# Tuning an antibody against a cupin domain-containing protein

The target is a cupin domain-containing protein: MDSISLTQLADEQLAAARSSNSGRAAHTVHGGHDHPLRQTVIALAKGHELSEHHTPGETTLQVLRGHVRLATADDAWEGKTGDLLVVPRDRHGLQAIDDSVVMLTVLADS

The starting antibody Fv, numbered sequentially along each chain: VH: QVQLVQSGAEVKKPGASVKVSCKAFGYTFIDDSTHWVRQAPGQGLEWVGWILPSDGDTNYAQKFQGRVTMTRDTSISTAYMELSRLRSDDTAVYYCARLDPKTLVLAIWGQGTMVTVSS VL: DIQMTQSPSSVSASVGDRVTIACRASESVDYELNWYQQRPGKAPQLLIYAADKLYSGVPSRFSGSGSGTDFTLTINSLQPEDFATYYCQQSYVYPRTFGGGTKLEIK

Co-folded model of the target and the binder:
Amino acid sequence: MDSISLTQLADEQLAAARSSNSGRAAHTVHGGHDHPLRQTVIALAKGHELSEHHTPGETTLQVLRGHVRLATADDAWEGKTGDLLVVPRDRHGLQAIDDSVVMLTVLADS
Amino acid sequence: QVQLVQSGAEVKKPGASVKVSCKAFGYTFIDDSTHWVRQAPGQGLEWVGWILPSDGDTNYAQKFQGRVTMTRDTSISTAYMELSRLRSDDTAVYYCARLDPKTLVLAIWGQGTMVTVSS
Amino acid sequence: DIQMTQSPSSVSASVGDRVTIACRASESVDYELNWYQQRPGKAPQLLIYAADKLYSGVPSRFSGSGSGTDFTLTINSLQPEDFATYYCQQSYVYPRTFGGGTKLEIK
């Protein structure tokens, strides 16, 4: 059995994001070539954004900490700590309204 | 659509300060950062910084740290950029800009404010 | 800071020509590279974002490509209204930085 503290990882990734010029840090929790289930923790410092993403499959976003906005061509969603979104397949951007940490879970298409 | 309208042209002497305003229409001012970008005559574009209107937090390019102050008045949806201790190489058009909420890239620009610094 | 280098600094071309403009980043910016058009006396206008995505309302004769450090803007079938200066800009880190610009002149 392998385990990871998401609370500790969130602290580490947010500290890394705050010290980065991009305002971002990411850590793959689970995944790789042989794993269709993929999970990545992403930290964004307040006022920073990721301008665009494709998802290769069915995706959820969990807000581990903070306050984010996810936007697509047609819609926008705001989430806070404890919220979960089923992410649309369309391209989307992610913006940190406050210092934030999210976890993306992707079931990749074969 | 969001529209950004800036204050008029300014002529200043070296050593003075200038304060440029940027009023937002047709979109919620408080939700997103307001960026400032300048362009010296015949030159390229240079990012100055941003202000987040919700709490007034700022991020300045190192070149301007200590000389630029960005503020806002949320009651009138207006952001301000003040540049102090002006010198002749601060002569430029100063733009305010905001992210398009869908792409999260700078796509909404004010008309620009010409600031001329001369003795 | 990430330095953005554009080439050429100017291009003369005829209506109908295909024009390419190069942009090189001093460090990887992944896909976070944008292209702007600026007409004289006007603010910059976004053309391409995320290296290859066409902004809303931009004609399909504009296209972008590249990733990492090397990027290209292409204008197929040049039109008279395409006379302008073009800038690349990275959105990977702060400060945001722009290329030096490429002035496109119509013969």

All structures and outcomes are computed rather than measured, with each effect inferred by comparing predicted interfaces.

## Round 1: What do heavy-chain Lys102→His and light-chain Val93→Ala do?

Result: The design ranks far higher than the start and becomes the reference, on which further changes build. Lys102 only rests against target Ala73, whereas histidine contacts target Thr72, Ala73 and Asp74 and hydrogen-bonds to the backbone of the first two. Ala93 keeps valine's contacts with target Asn21 and Ser22. The new bonds may explain the gain, though neither change is tested alone.

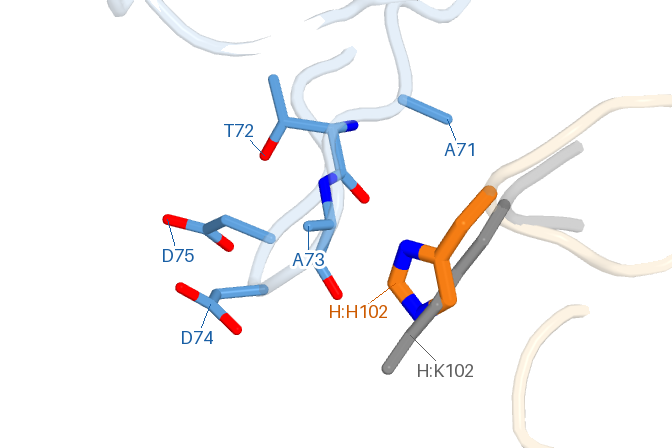
Heavy-chain Lys102→His near target Thr72, Ala73 and Asp74, with the old side chain gray, the new orange and target residues blue. In every panel, a dashed line is a polar contact in that particular model; some don't hold up in repeat predictions, and the text doesn't count them.

## Round 2: How do heavy-chain Leu104→Phe and light-chain Asp52→Lys fare?

Result: The ranking is about level, so the reference stays. Phenylalanine keeps leucine's contacts and adds target Ala71, while Lys52 finds no steady partner. Hydrogen bonds to target Ala73 and Arg91 disappear elsewhere, perhaps offsetting the extra packing.

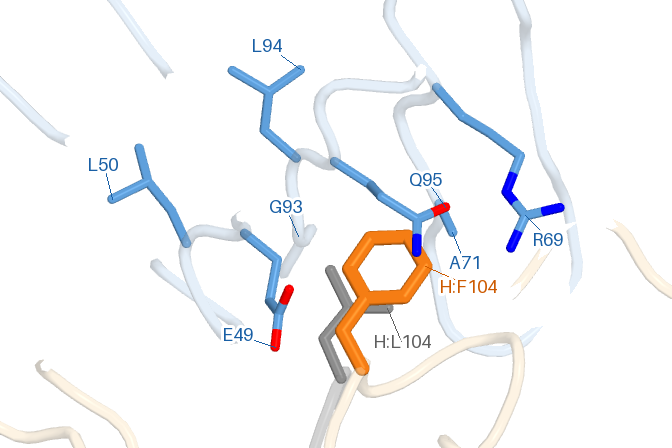
Heavy-chain Leu104→Phe beside target Ala71, Gly93, Leu94 and Gln95.

## Round 3: What about heavy-chain Asp31→Tyr and Ser33→Phe?

Result: The calculation favors the pair, and both are kept. Asp31 sits near the like charge of target Glu78; tyrosine instead packs against target His67, Glu78 and Ile97. Phe33 reaches target Gly47, Gln95 and Ile97, where serine has no lasting contact. Both reduced repulsion and added nonpolar contact plausibly help.

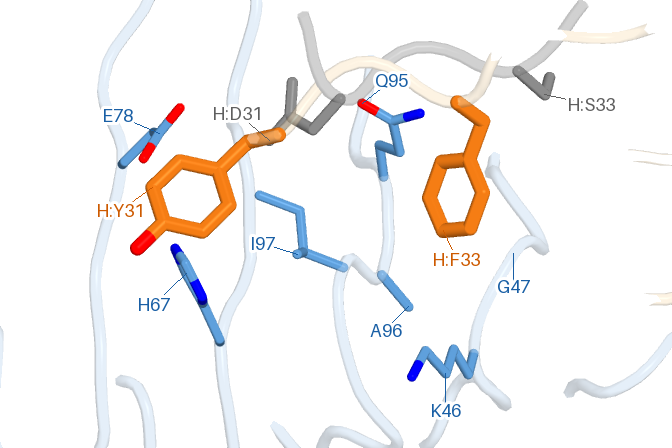
Heavy-chain Asp31→Tyr and Ser33→Phe with target Gly47, His67, Glu78, Gln95 and Ile97.

## Round 4: What follows from heavy-chain Leu99→Ile and light-chain Arg96→Leu?

Result: The design ranks about the same, and neither change is kept. Position 99 stays marginal, while Leu96 gives up arginine's salt bridge to target Glu49. Either that bridge matters little or new contacts elsewhere, with target Lys46, Leu50 and His53, compensate.

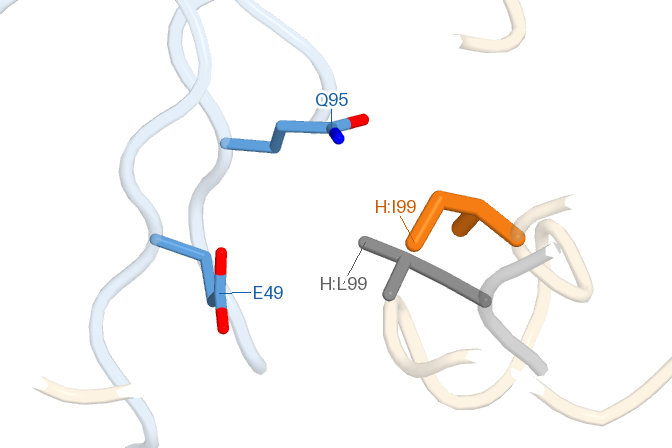
Heavy-chain Leu99→Ile near target Glu49 and Gln95.

## Round 5: What does light-chain Lys53→Arg do?

Result: It ranks higher and joins the reference. Lysine only grazes target Glu52 and Arg91. Arginine forms a salt bridge with the first and lies against the second despite their shared charge. Its longer reach and flat guanidinium group probably allow both interactions.

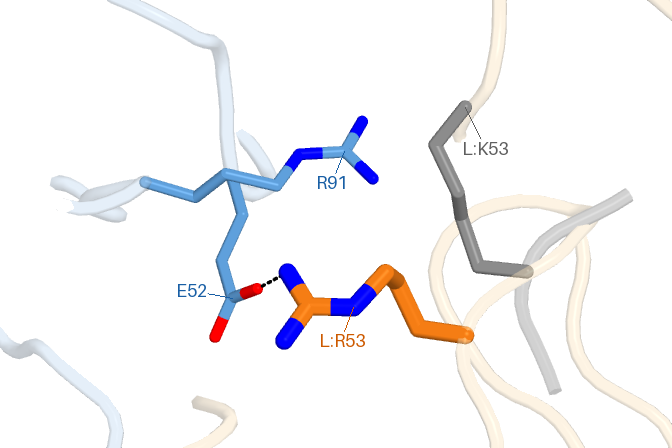
Light-chain Lys53→Arg with target Glu52 and Arg91.

## Round 6: How do heavy-chain Asp55→Thr and light-chain Ala93→Tyr compare with the reference?

Result: The pair is disfavored and dropped. Neutral threonine loses the salt bridge to target Lys46. Tyr93 adds contact with target Ser22, but neighboring light-chain Tyr94 loses its backbone hydrogen bond to target Asn21. Either change could be responsible.

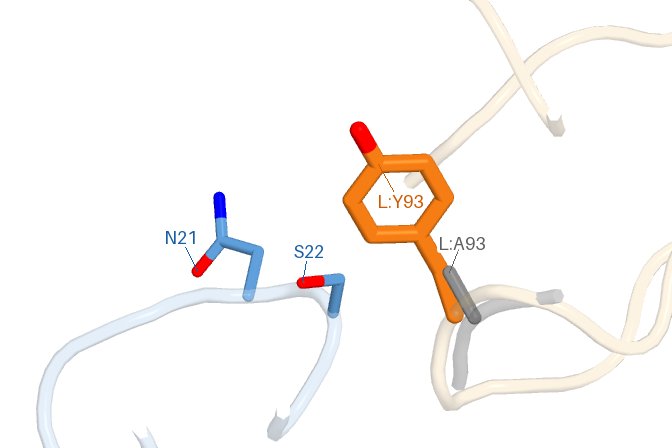
Light-chain Ala93→Tyr beside target Asn21 and Ser22.

## Round 7: What happens with light-chain Ala50→His and Ser91→Glu?

Result: The calculation shows no clear preference, and the reference stands. His50 meets target Ser51 more fully than alanine does, while Glu91 brings a like charge near target Glu49. Hydrogen bonds from the light-chain backbone to target Asn21 and Arg24 vanish. The contacts do not explain why this costs so little.

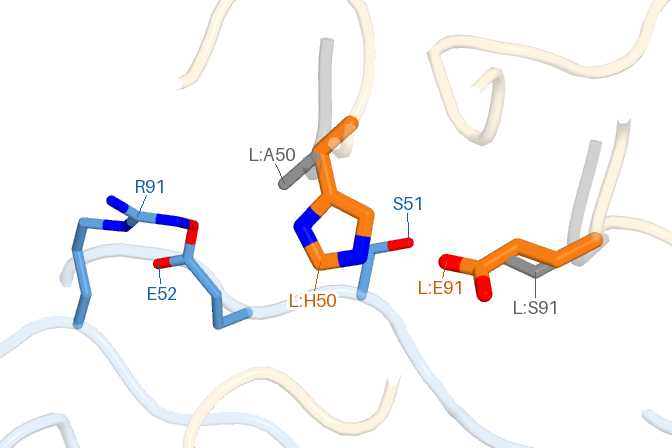
Light-chain Ala50→His and Ser91→Glu with target Ser51, Glu52 and Arg91.

## Round 8: Where do heavy-chain Trp50→Gln and light-chain Glu32→Ala lead?

Result: The variant ranks far lower and is set aside. Tryptophan's broad ring covers target Lys46 and Gly47, whereas glutamine merely brushes the latter. Ala32 cannot make glutamate's salt bridge to target Arg24 or its hydrogen bonds to target Ser51. Both losses may contribute.

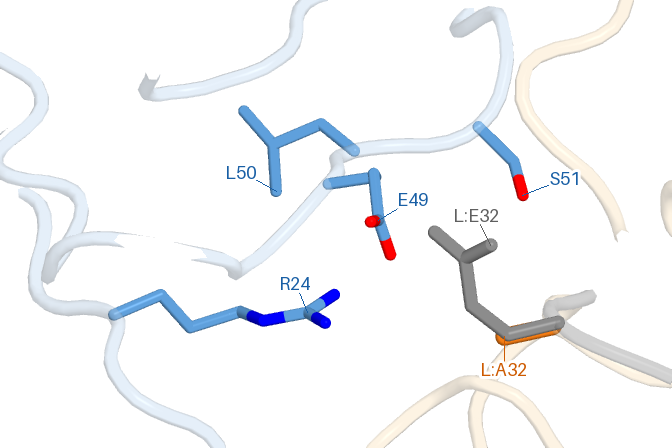
Light-chain Glu32→Ala near target Arg24 and Ser51.

## Round 9: What comes of heavy-chain Asp55→Tyr and light-chain Tyr94→Thr?

Result: This design ranks lower, leaving the reference in place. Tyr55 forfeits the salt bridge to target Lys46. Thr94 keeps the backbone bond to target Asn21, but trades tyrosine's contacts with target Gly47 and His48 for a hydrogen bond to the latter. The missing bridge, shared with round 6, is a plausible cause.

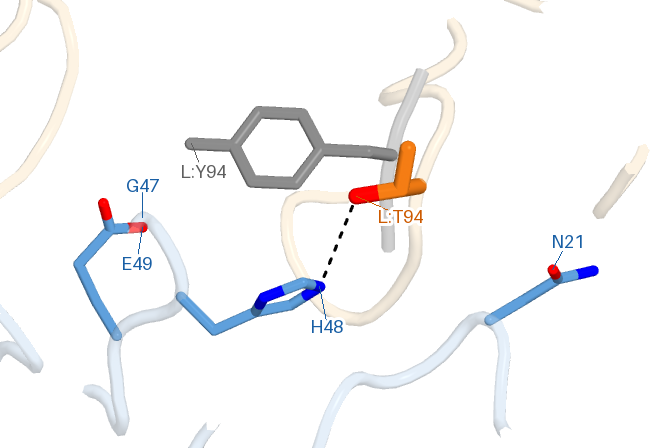
Light-chain Tyr94→Thr with target Asn21, Gly47 and His48.

## Round 10: How about heavy-chain His102→Tyr and light-chain Arg96→Lys?

Result: The ranking hardly moves, and neither is adopted. Tyr102 lacks histidine's hydrogen bond to the backbone of target Thr72 but reaches target Arg91 and His92, possibly an even trade. Lys96, still positive, preserves the salt bridge to target Glu49.

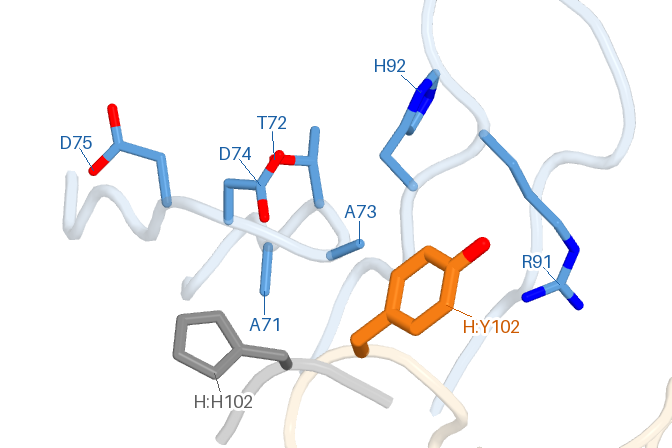
Heavy-chain His102→Tyr among target Thr72, Ala73, Arg91 and His92.

## Round 11: What is the effect of heavy-chain Trp50→Gly and Pro101→Leu?

Result: The calculation strongly disfavors the pair, which is discarded. Glycine has no side chain to cover target Lys46 and Gly47, and Leu101, like proline, only skims the target. The antibody shifts position, and heavy-chain Phe33 loses target Lys46 and Ile97, suggesting wider disruption.

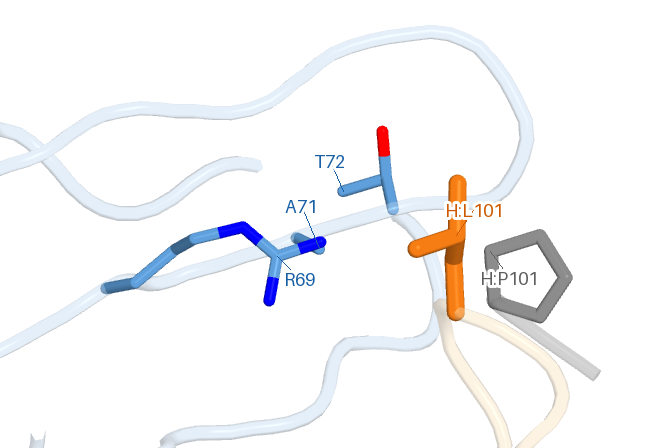
Heavy-chain Pro101→Leu near target Arg69, Ala71 and Thr72, with the old binder overlaid on the new pose.

## Round 12: How do heavy-chain Leu52→Tyr and light-chain Glu32→Ile rank?

Result: They rank lower and are not kept. Tyr52 turns glancing contacts with target Lys46 and Ile97 into firm packing. Nonpolar Ile32, however, loses the salt bridge to target Arg24 and the hydrogen bonds to target Ser51, which may outweigh that gain.

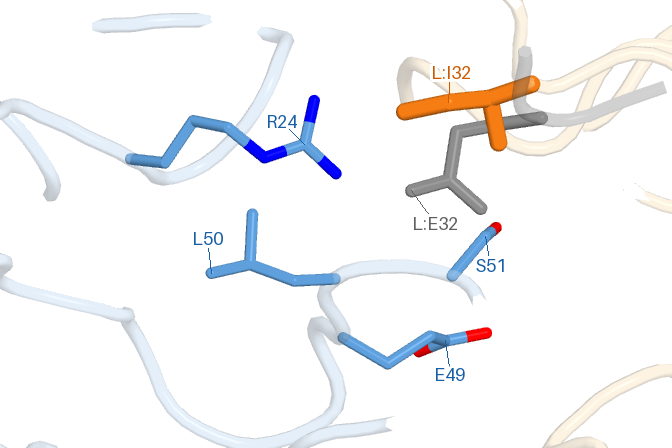
Light-chain Glu32→Ile near target Arg24 and Ser51.

## Round 13: What do heavy-chain Asp55→Tyr and light-chain Asp52→Gln bring?

Result: The design ranks far lower, so the reference holds. Position 52 has no steady target contact before or after. Position 55 again loses its bridge to target Lys46, and light-chain Tyr94 loses its backbone bond to target Asn21. Round 6 shares both losses, so the steeper fall is unexplained.

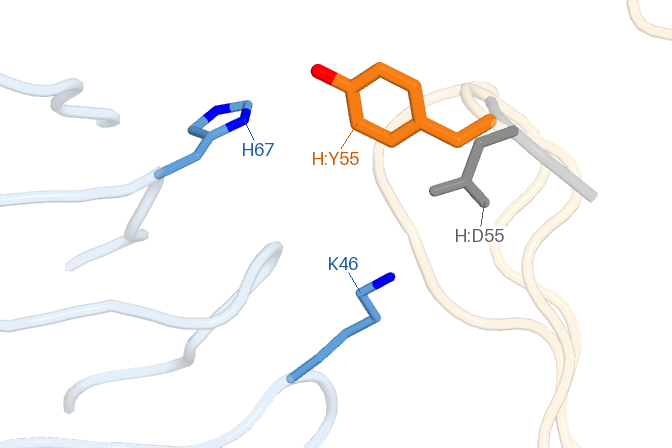
Heavy-chain Asp55→Tyr with target Lys46 and His67.

## Round 14: What does heavy-chain Trp50→Gln do alone?

Result: It is strongly disfavored and left out. The ring's packing against target Lys46 and Gly47 goes, and heavy-chain Phe33 loses target Lys46 and Ile97, as in rounds 8 and 11. Tryptophan therefore seems both to cover the target and to brace Phe33. Its removal could account for those earlier drops by itself.

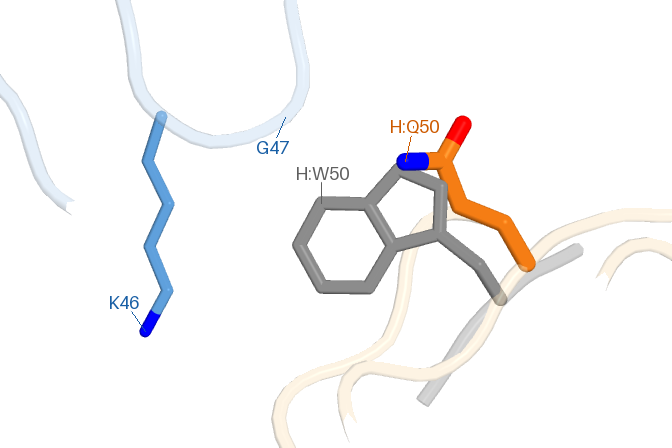
Heavy-chain Trp50→Gln beside target Lys46 and Gly47.

## Round 15: What happens with heavy-chain Phe29→Asn and light-chain Tyr31→Thr?

Result: The variant ranks higher and becomes the reference. Phe29 only grazes target Arg69, whereas asparagine's amide donates a hydrogen bond to target Glu78. Light-chain position 31 remains peripheral, near target Ser51. The new bond is a reasonable explanation, though the changes are not separated.

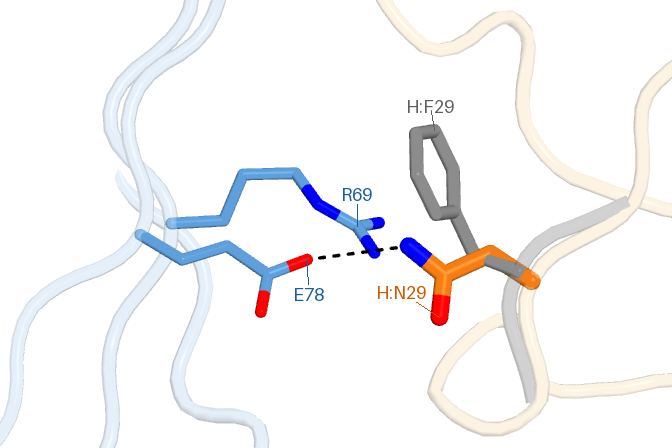
Heavy-chain Phe29→Asn with target Arg69 and Glu78.

## Round 16: How do light-chain Ala50→Val and Tyr94→Ser fare?

Result: They roughly tie with the reference, which stays. Val50 makes fuller contact with target Ser51. Ser94 loses tyrosine's contacts with target Gly47 and His48 but retains the backbone bond to target Asn21. A new hydrogen bond from light-chain Arg96 to the backbone of target Gly47 may help compensate.

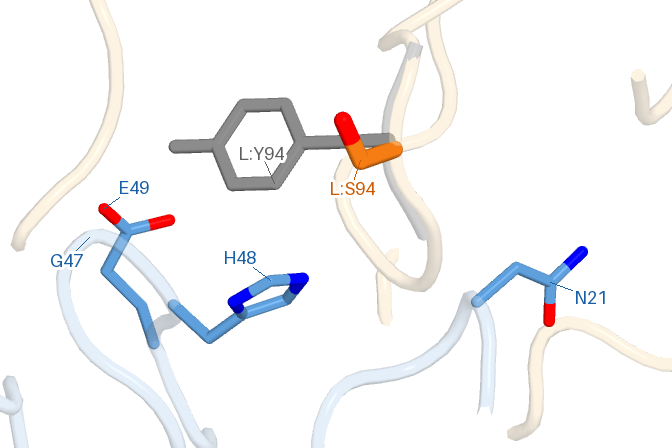
Light-chain Tyr94→Ser with target Asn21, Gly47 and His48.

## The best design

The round 15 design is the overall best, ranking far higher than the start with a confidently predicted interface. It carries heavy-chain Phe29→Asn, Asp31→Tyr, Ser33→Phe and Lys102→His, plus light-chain Tyr31→Thr, Lys53→Arg and Val93→Ala.

Its sequence: VH: QVQLVQSGAEVKKPGASVKVSCKAFGYTNIYDFTHWVRQAPGQGLEWVGWILPSDGDTNYAQKFQGRVTMTRDTSISTAYMELSRLRSDDTAVYYCARLDPHTLVLAIWGQGTMVTVSS VL: DIQMTQSPSSVSASVGDRVTIACRASESVDTELNWYQQRPGKAPQLLIYAADRLYSGVPSRFSGSGSGTDFTLTINSLQPEDFATYYCQQSYAYPRTFGGGTKLEIK

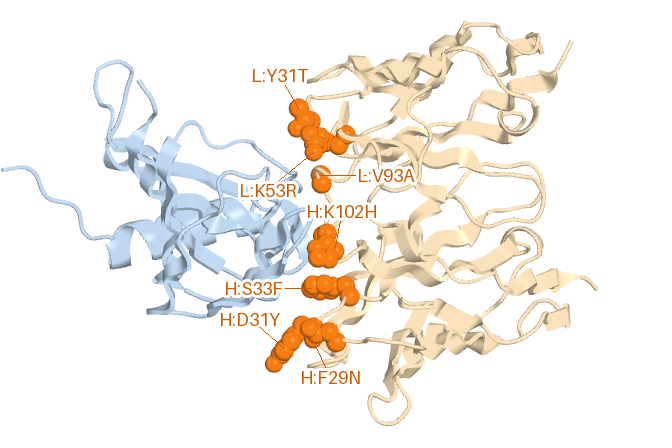
The final complex, with the target pale blue, the binder pale orange and side chains that differ from the start as orange spheres.

## What this target wants

The predictions favor aromatic packing around target Lys46, Gly47, His67 and Ile97. Heavy-chain Trp50 has the clearest support, while heavy-chain Tyr31 and Phe33 are favored as a pair.

They also favor complementary charges: light-chain Arg53 against target Glu52 and, on evidence from paired changes, heavy-chain Asp55 against target Lys46 and light-chain Glu32 against target Arg24. Heavy-chain Asp32 bridges to target Arg69 but is never varied. Hydrogen bonds from heavy-chain Asn29 to target Glu78 and from heavy-chain His102 to the backbone of target Thr72 accompany gains.

There appears to be latitude at heavy-chain 102 (histidine or tyrosine), heavy-chain 104 (leucine or phenylalanine) and light-chain 50 and 96. The predictions argue against shrinking heavy-chain Trp50, neutralizing the acids at heavy-chain 55 and light-chain 32, and probably placing an acid beside target Glu78.